# Mutating a minibinder against Immunity protein 30 domain-containing protein

The target is Immunity protein 30 domain-containing protein, from Pseudomonadota.

Target sequence: MKQGCLEDLLRVRQLGSPDDVAVFDGVLESLGSEVLSKGDLVDLLSVFIDRTRNEEVMYGLLHLIEASDINLVVSALMQAAPTMKIVASEWLDTFIYRLLNGDHSRGALIDHLTQSEGAPGGVEIVSRLAAMKDDASEKIRERVSFVLLKLS

Starting binder: MSRRRRRAAEAVLLELVRRLVRGEIGDFEFHREARRRYLAAVGDDPRDRAAGRRRLARLFAFLARGDYTQEEAEEFVRRL

Modelled complex:
Amino acid sequence: MKQGCLEDLLRVRQLGSPDDVAVFDGVLESLGSEVLSKGDLVDLLSVFIDRTRNEEVMYGLLHLIEASDINLVVSALMQAAPTMKIVASEWLDTFIYRLLNGDHSRGALIDHLTQSEGAPGGVEIVSRLAAMKDDASEKIRERVSFVLLKLS
Amino acid sequence: MSRRRRRAAEAVLLELVRRLVRGEIGDFEFHREARRRYLAAVGDDPRDRAAGRRRLARLFAFLARGDYTQEEAEEFVRRL
């Protein structure tokens, strides 16, 4: 990842002004041409916080991360989940919903959770899946139940 | 915001949502085009633009759940 990008994103992540939004969007554009490592994805996941001024802008970062190989995305999310639980729990849930939406991404999630062997990130994601089962539409409950069944 | 602008802004989102659901555009392009074209249609008044950004945030959150039909997504846009 280009030097200074993470620092700039962290500096402006409240997205409180048009200038902050322009900086944020400009960094995302420059990163869009890069091949990102797992370490880069974990760093980018650390930028998410709940309750920013312009939350619609933050979805650009979500889509940038999701453009990487699905196995890297899931691996990075599992590593970041214990921290995201504290400061970006709504974004952690958003990533989980997005992983559940497709057969391929759902399969990758199952594979990584199966191999996690009780690691804190896997435990956190399973806990959030269980909570989603109680609060979700029929489609989401079905997807969650499929994942949880495969883990048992 | 005027009735004409509301109709034009809504039409932008309806077009983009239909293309997204049909697989004609991906999520990255949808997100960029929605922010660019919808806010342009809303106009230059800062209060209108701020309200428009909040509507986009609600739309993106709804779409992220992935538990809707095309008809449900279009209805969500109409109720923004």

The structures and binding effects described here, however plausible, are computed predictions rather than measurements.

## The end of helix 3 and the start of helix 2

Q: What does R65E, a charge reversal at the end of binder helix 3, do?

A: Predicted binding is greatly reduced. Binder Arg65 hydrogen-bonds to target Tyr97 and rests against that ring and target Ile140. With glutamate, no reliable complex emerges, perhaps because a shorter, acidic side chain cannot replace those contacts.

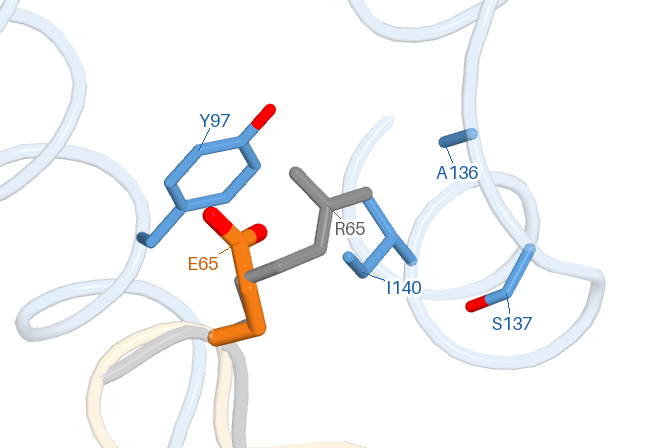
R65E laid onto the earlier pose, with the old side chain gray, the new one orange, and target residues including Tyr97 and Ile140 blue. These views use one predicted model apiece and draw its polar contacts as dashes; the text follows the consensus of the predictions, so the two can differ.

Q: How does D27W, in binder helix 2, fare?

A: It is predicted to boost binding and becomes the running best. Binder Asp27 lies against target His63 and forms a salt bridge with target Arg98. Tryptophan gives up the bridge but packs against both residues, while binder Phe28 gains contact with target Leu28. The broad ring may suit this surface better than a charge.

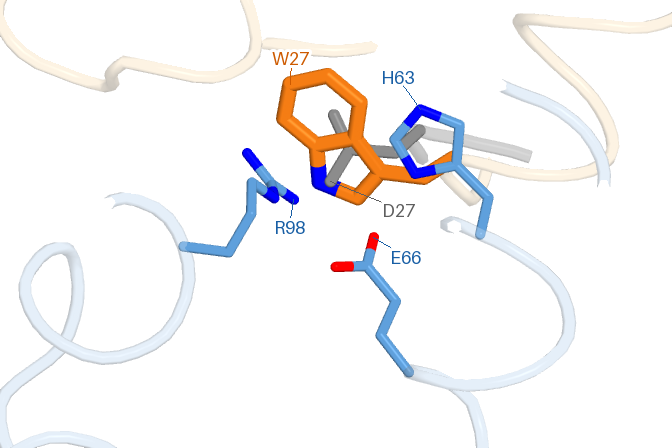
D27W beside target His63, Glu66 and Arg98.

Q: With Trp27 carried forward in the binder, what does A61G do in helix 3?

A: Predicted binding is essentially unchanged, and the mutation is not kept. Alanine and glycine both only graze target Tyr59, so the methyl group seems to add little.

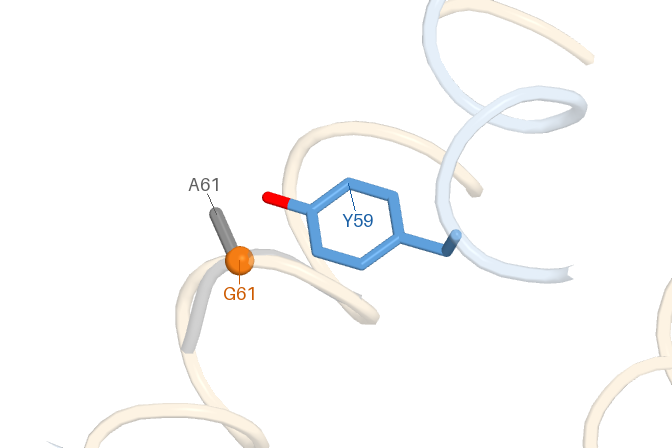
A61G next to target Tyr59.

Q: What happens when R65N puts a neutral amide at the end of helix 3?

A: Predicted binding is sharply reduced. In the running best, binder Arg65 contacts target Tyr97 and Ile140 and forms a salt bridge with target Asp135. Asparagine trades these for a hydrogen bond to target Asn101. Target Arg143 also switches from the backbone of binder Gly66 to binder Asp67. Together with R65E, this suggests that arginine's reach and positive charge matter here.

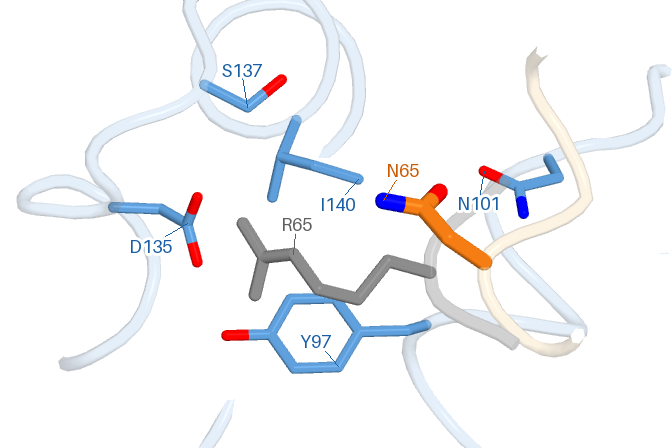
R65N among target Tyr97, Asn101, Asp135 and Ile140.

## Helix 1 and the surface around target Glu56

Q: Does A9G, in binder helix 1, make a difference?

A: Predicted binding stays about the same, so the running best stands. Neither residue makes a lasting contact with the target.

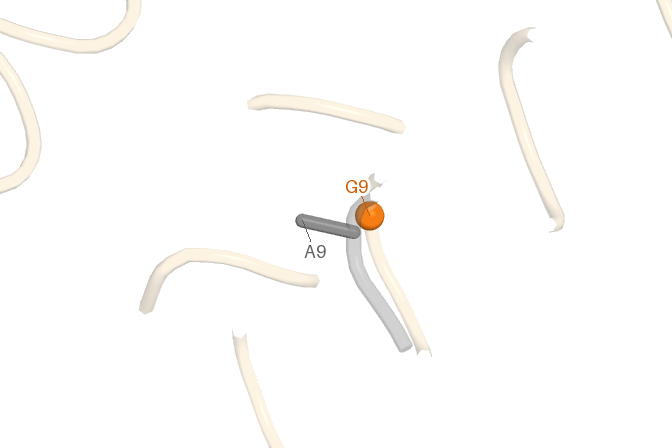
A9G, with no target residue near enough to draw.

Q: What follows from L56D in helix 3?

A: This step is predicted to diminish binding greatly. Binder Leu56 leans on target Glu56, whereas the aspartate variant cannot be placed with confidence. Repulsion between neighboring acids is a plausible cause.

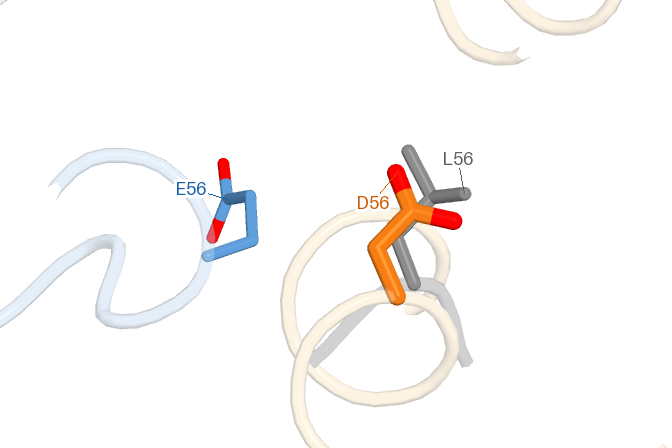
L56D laid onto the earlier pose beside target Glu56.

Q: And R35V, which removes a charge from helix 2?

A: Predicted binding is roughly unchanged, and arginine stays. Binder Arg35 forms a salt bridge with target Asp25 and touches target Glu56 and Val57. Valine holds none of these contacts, and binder His31 stops packing against target His63. The contacts do not explain why these losses cost so little.

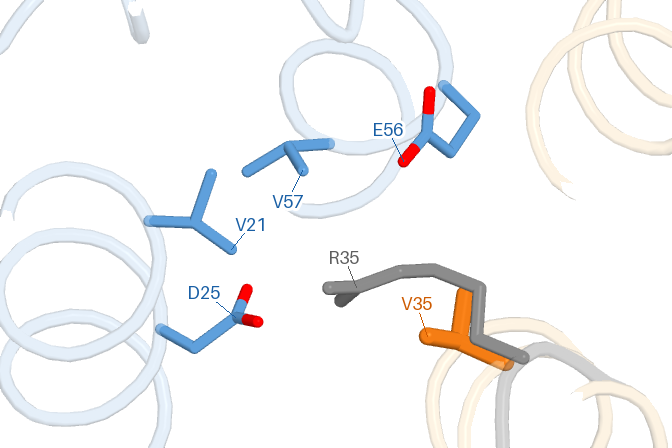
R35V near target Val21, Asp25, Glu56 and Val57.

## Helix 3 and the adjoining loop

Q: What does A64W do near the end of helix 3?

A: A large reduction in binding is predicted. Binder Ala64 lightly brushes target Tyr59, Thr94, Tyr97 and Arg98. Tryptophan yields no dependable bound structure, probably because its ring is too large for that space.

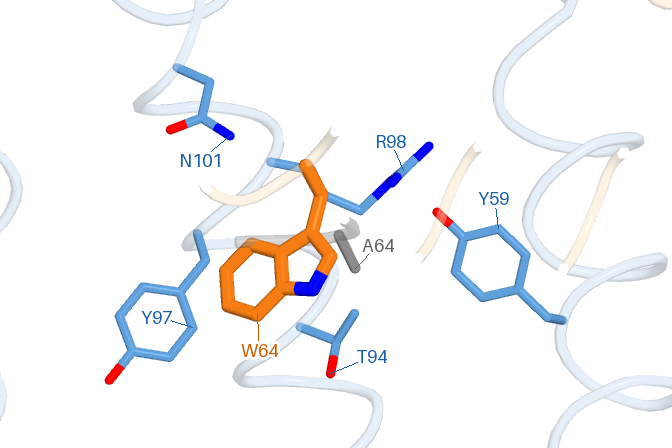
A64W among target Tyr59, Thr94, Tyr97, Arg98 and Asn101.

Q: How does G66E, in the loop after helix 3, turn out?

A: Predicted binding is much reduced. The backbone of binder Gly66 hydrogen-bonds to target Arg143, and with glutamate the binder's placement becomes uncertain. The turn may depend on glycine's small size or backbone freedom.

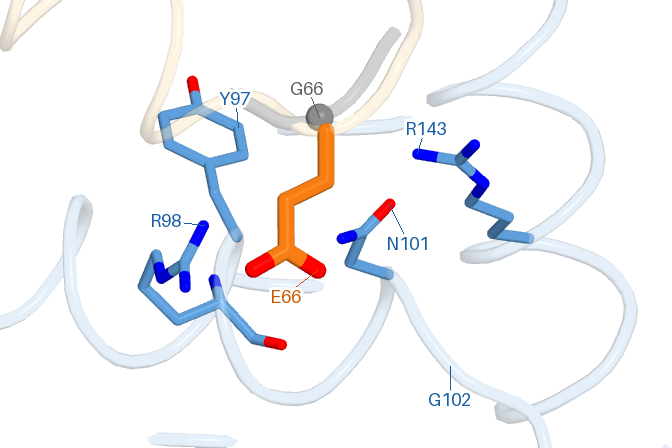
G66E laid onto the earlier pose near target Tyr97, Asn101 and Arg143.

Q: What if L56W brings an aromatic ring into helix 3?

A: It is predicted to diminish binding severely. Leucine sits against target Glu56, but tryptophan gives no trustworthy complex. Since aspartate also fares poorly, the position seems to favor a nonpolar side chain of moderate size.

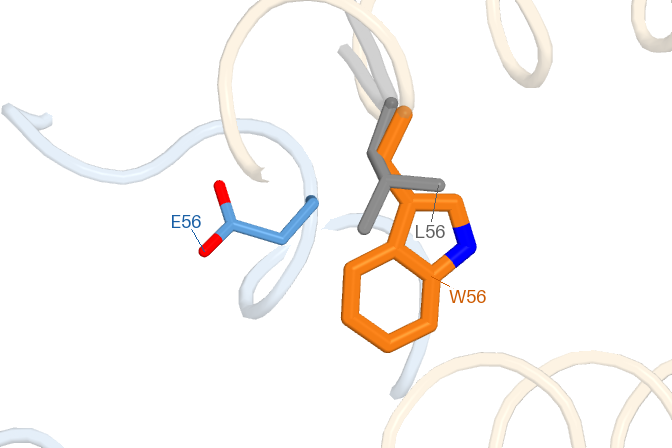
L56W beside target Glu56.

Q: What comes of A64G, which takes a methyl group off helix 3?

A: Predicted binding is greatly reduced. Of alanine's light contacts, glycine retains only that with target Arg98. Other contacts shift too: binder Trp27 loses its packing against target Arg98, and binder Leu56 against target Glu56. Alanine may steady the helix and set its spacing from the target.

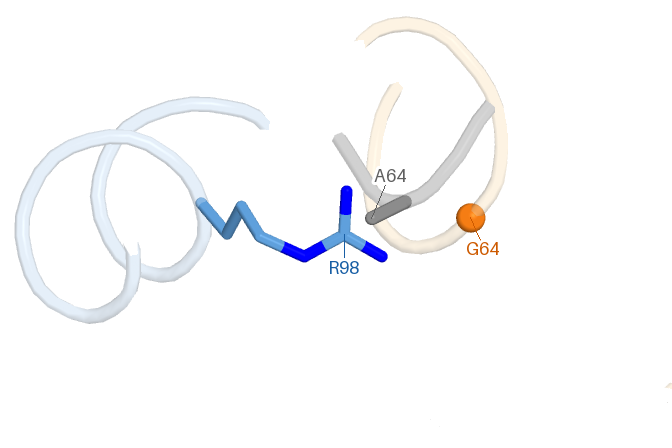
A64G near target Arg98, with the old binder laid onto the new pose.

Q: How does F60W, which enlarges a ring in helix 3, compare?

A: The mutation is predicted to diminish binding substantially. Both rings lie against target Glu56 and Tyr59, so the direct contacts do not explain it. The larger ring may displace helix 2, where binder Phe28 leaves target Leu28 and binder His31 swaps a hydrogen bond to the backbone of target Glu56 for one to target His63.

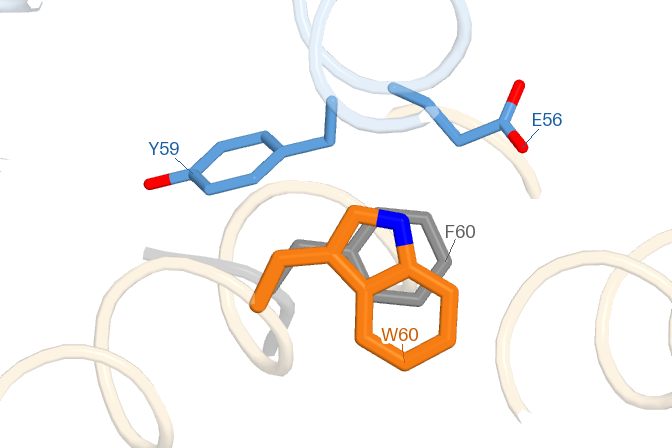
F60W against target Glu56 and Tyr59.

## Around target Arg98 and Ile140

Q: What is the effect of W27N in helix 2?

A: Predicted binding is reduced. Asparagine only skims target His63 and Arg98, where tryptophan packs, and binder Phe28 loses contact with target Leu28 and Leu64. Looser packing across this patch is a likely cause.

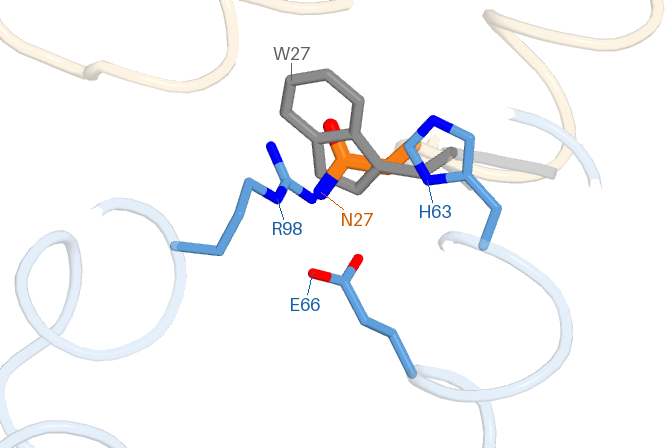
W27N beside target His63, Glu66 and Arg98.

Q: What about A64E, which adds an acid to helix 3?

A: Binding is predicted to fall steeply. Although target Arg98 is among the residues alanine grazes, glutamate produces no credible complex. Alongside the tryptophan and glycine results, this points to a space suited to a methyl group.

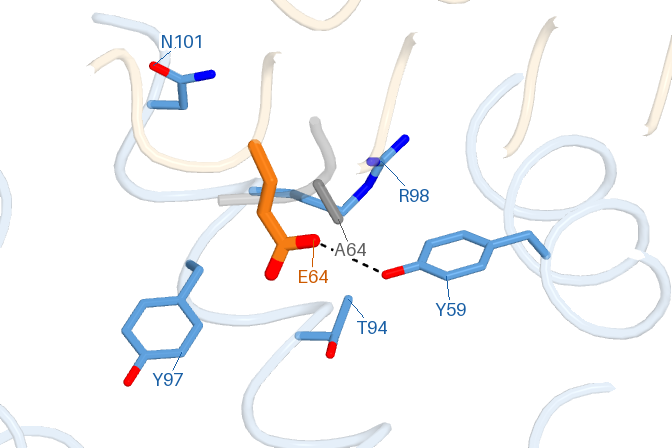
A64E among target Tyr59, Thr94, Tyr97 and Arg98.

Q: What does the charge reversal D67R do in the loop?

A: It greatly reduces predicted binding. Binder Asp67 hydrogen-bonds to target Ser137 and nestles against target Lys139 and Ile140. The arginine variant has no well-defined placement, possibly because it is bulkier and is repelled by target Lys139 and Arg143.

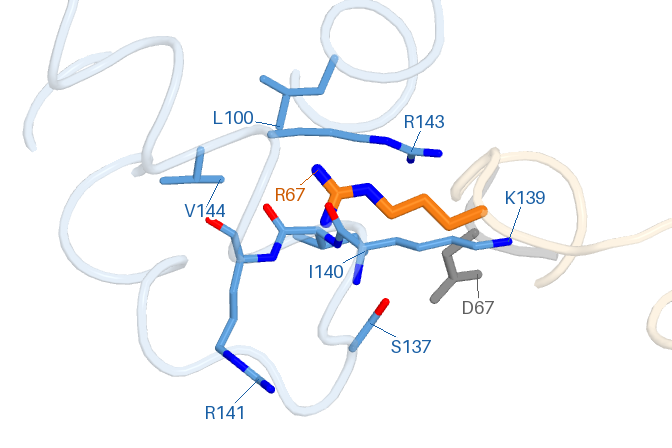
D67R laid onto the earlier pose near target Ser137, Lys139, Ile140 and Arg143.

Q: How does W27S fare in helix 2?

A: Predicted binding is about level, and tryptophan remains in the running best. Serine keeps contact with target His63 and hydrogen-bonds to target Arg98, though binder Phe28 parts from target Leu28. Bulk is apparently optional: the variants here suggest a preference for an uncharged residue that engages both target His63 and Arg98.

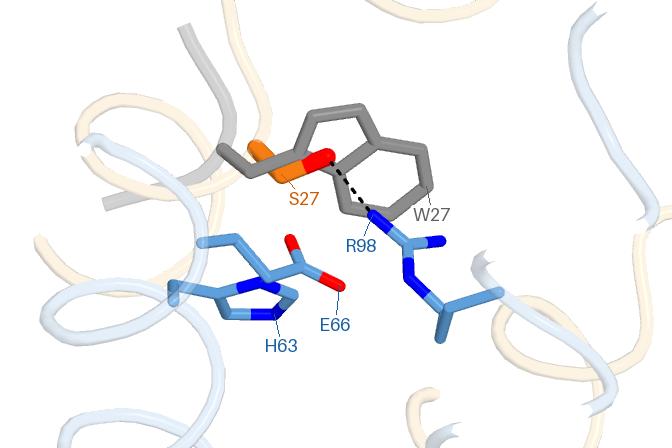
W27S beside target His63, Glu66 and Arg98.

## The target's acidic patches

Q: What happens with R53E in helix 3?

A: Predicted binding is heavily reduced. Binder Arg53 hydrogen-bonds to target Asn54 and lies along target Glu56. Glutamate leaves the complex unresolved. As with L56D, an acid near target Glu56 is probably repelled.

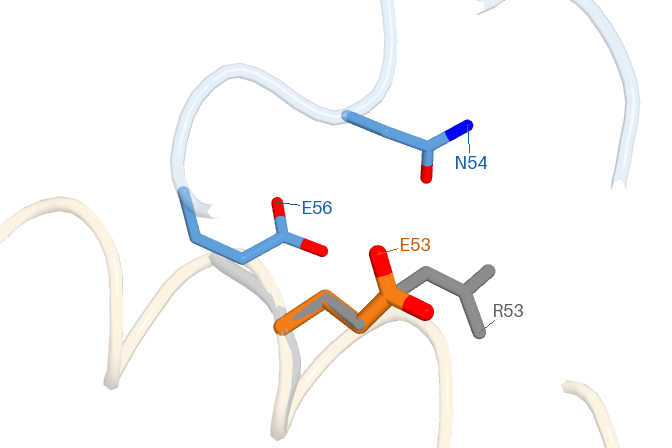
R53E laid onto the earlier pose beside target Asn54 and Glu56.

Q: What does R32M do in helix 2?

A: Predicted binding is improved, and this becomes the running best. Binder Arg32 hardly reaches target Glu29, whereas methionine settles against target Asp25 and Glu29. Its flexible, nonpolar chain may cover the carbon portions of those acids. That gain seems to outweigh the contacts that binder His31 and Arg35 lose with target Glu56.

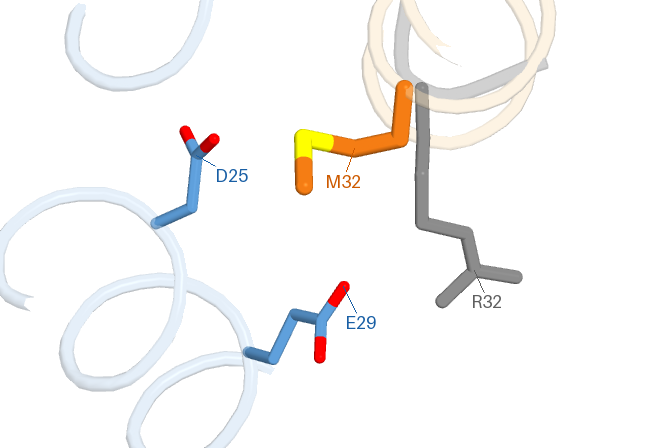
R32M beside target Asp25 and Glu29.

## The whole interface

The best design overall carries D27W/R32M. Its predicted binding is greatly improved over the start, and its interface is modelled with confidence.

Final binder: MSRRRRRAAEAVLLELVRRLVRGEIGWFEFHMEARRRYLAAVGDDPRDRAAGRRRLARLFAFLARGDYTQEEAEEFVRRL

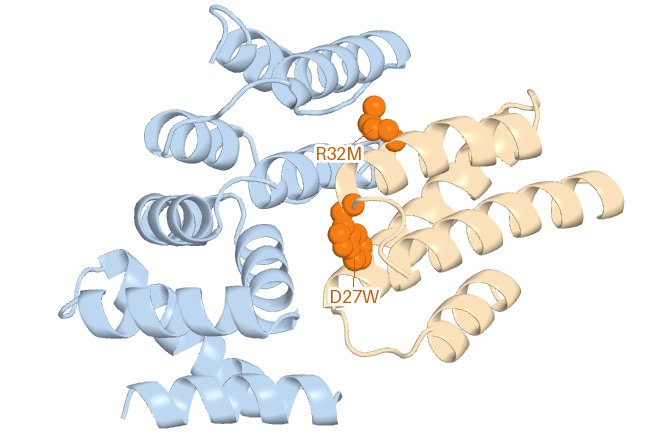
The final complex, with the target pale blue, the binder pale orange, and the side chains changed by D27W/R32M as orange spheres.

On binder helix 2, the predictions favor tryptophan at position 27 against target His63 and Arg98, with serine comparable, and methionine at 32 against target Asp25 and Glu29. Binder Phe28 and His31 pack around target Gly60 and His63, although no step tests them. The salt bridge from binder Arg35 appears dispensable.

On helix 3 and the loop, they favor the binder's original residues: basic Arg53 and medium-sized, nonpolar Leu56 beside target Glu56, aromatic Phe60 against target Tyr59, and small Ala64. The binder's long, positive Arg65, flexible Gly66 and acidic Asp67 complete the interface around target Tyr97, Ile140 and Arg143.

In the binder, the predictions argue against acids at 53, 56, 64, 65 and 66, tryptophan at 56, 60 and 64, asparagine at 27 and 65, glycine at 64, and arginine at 67.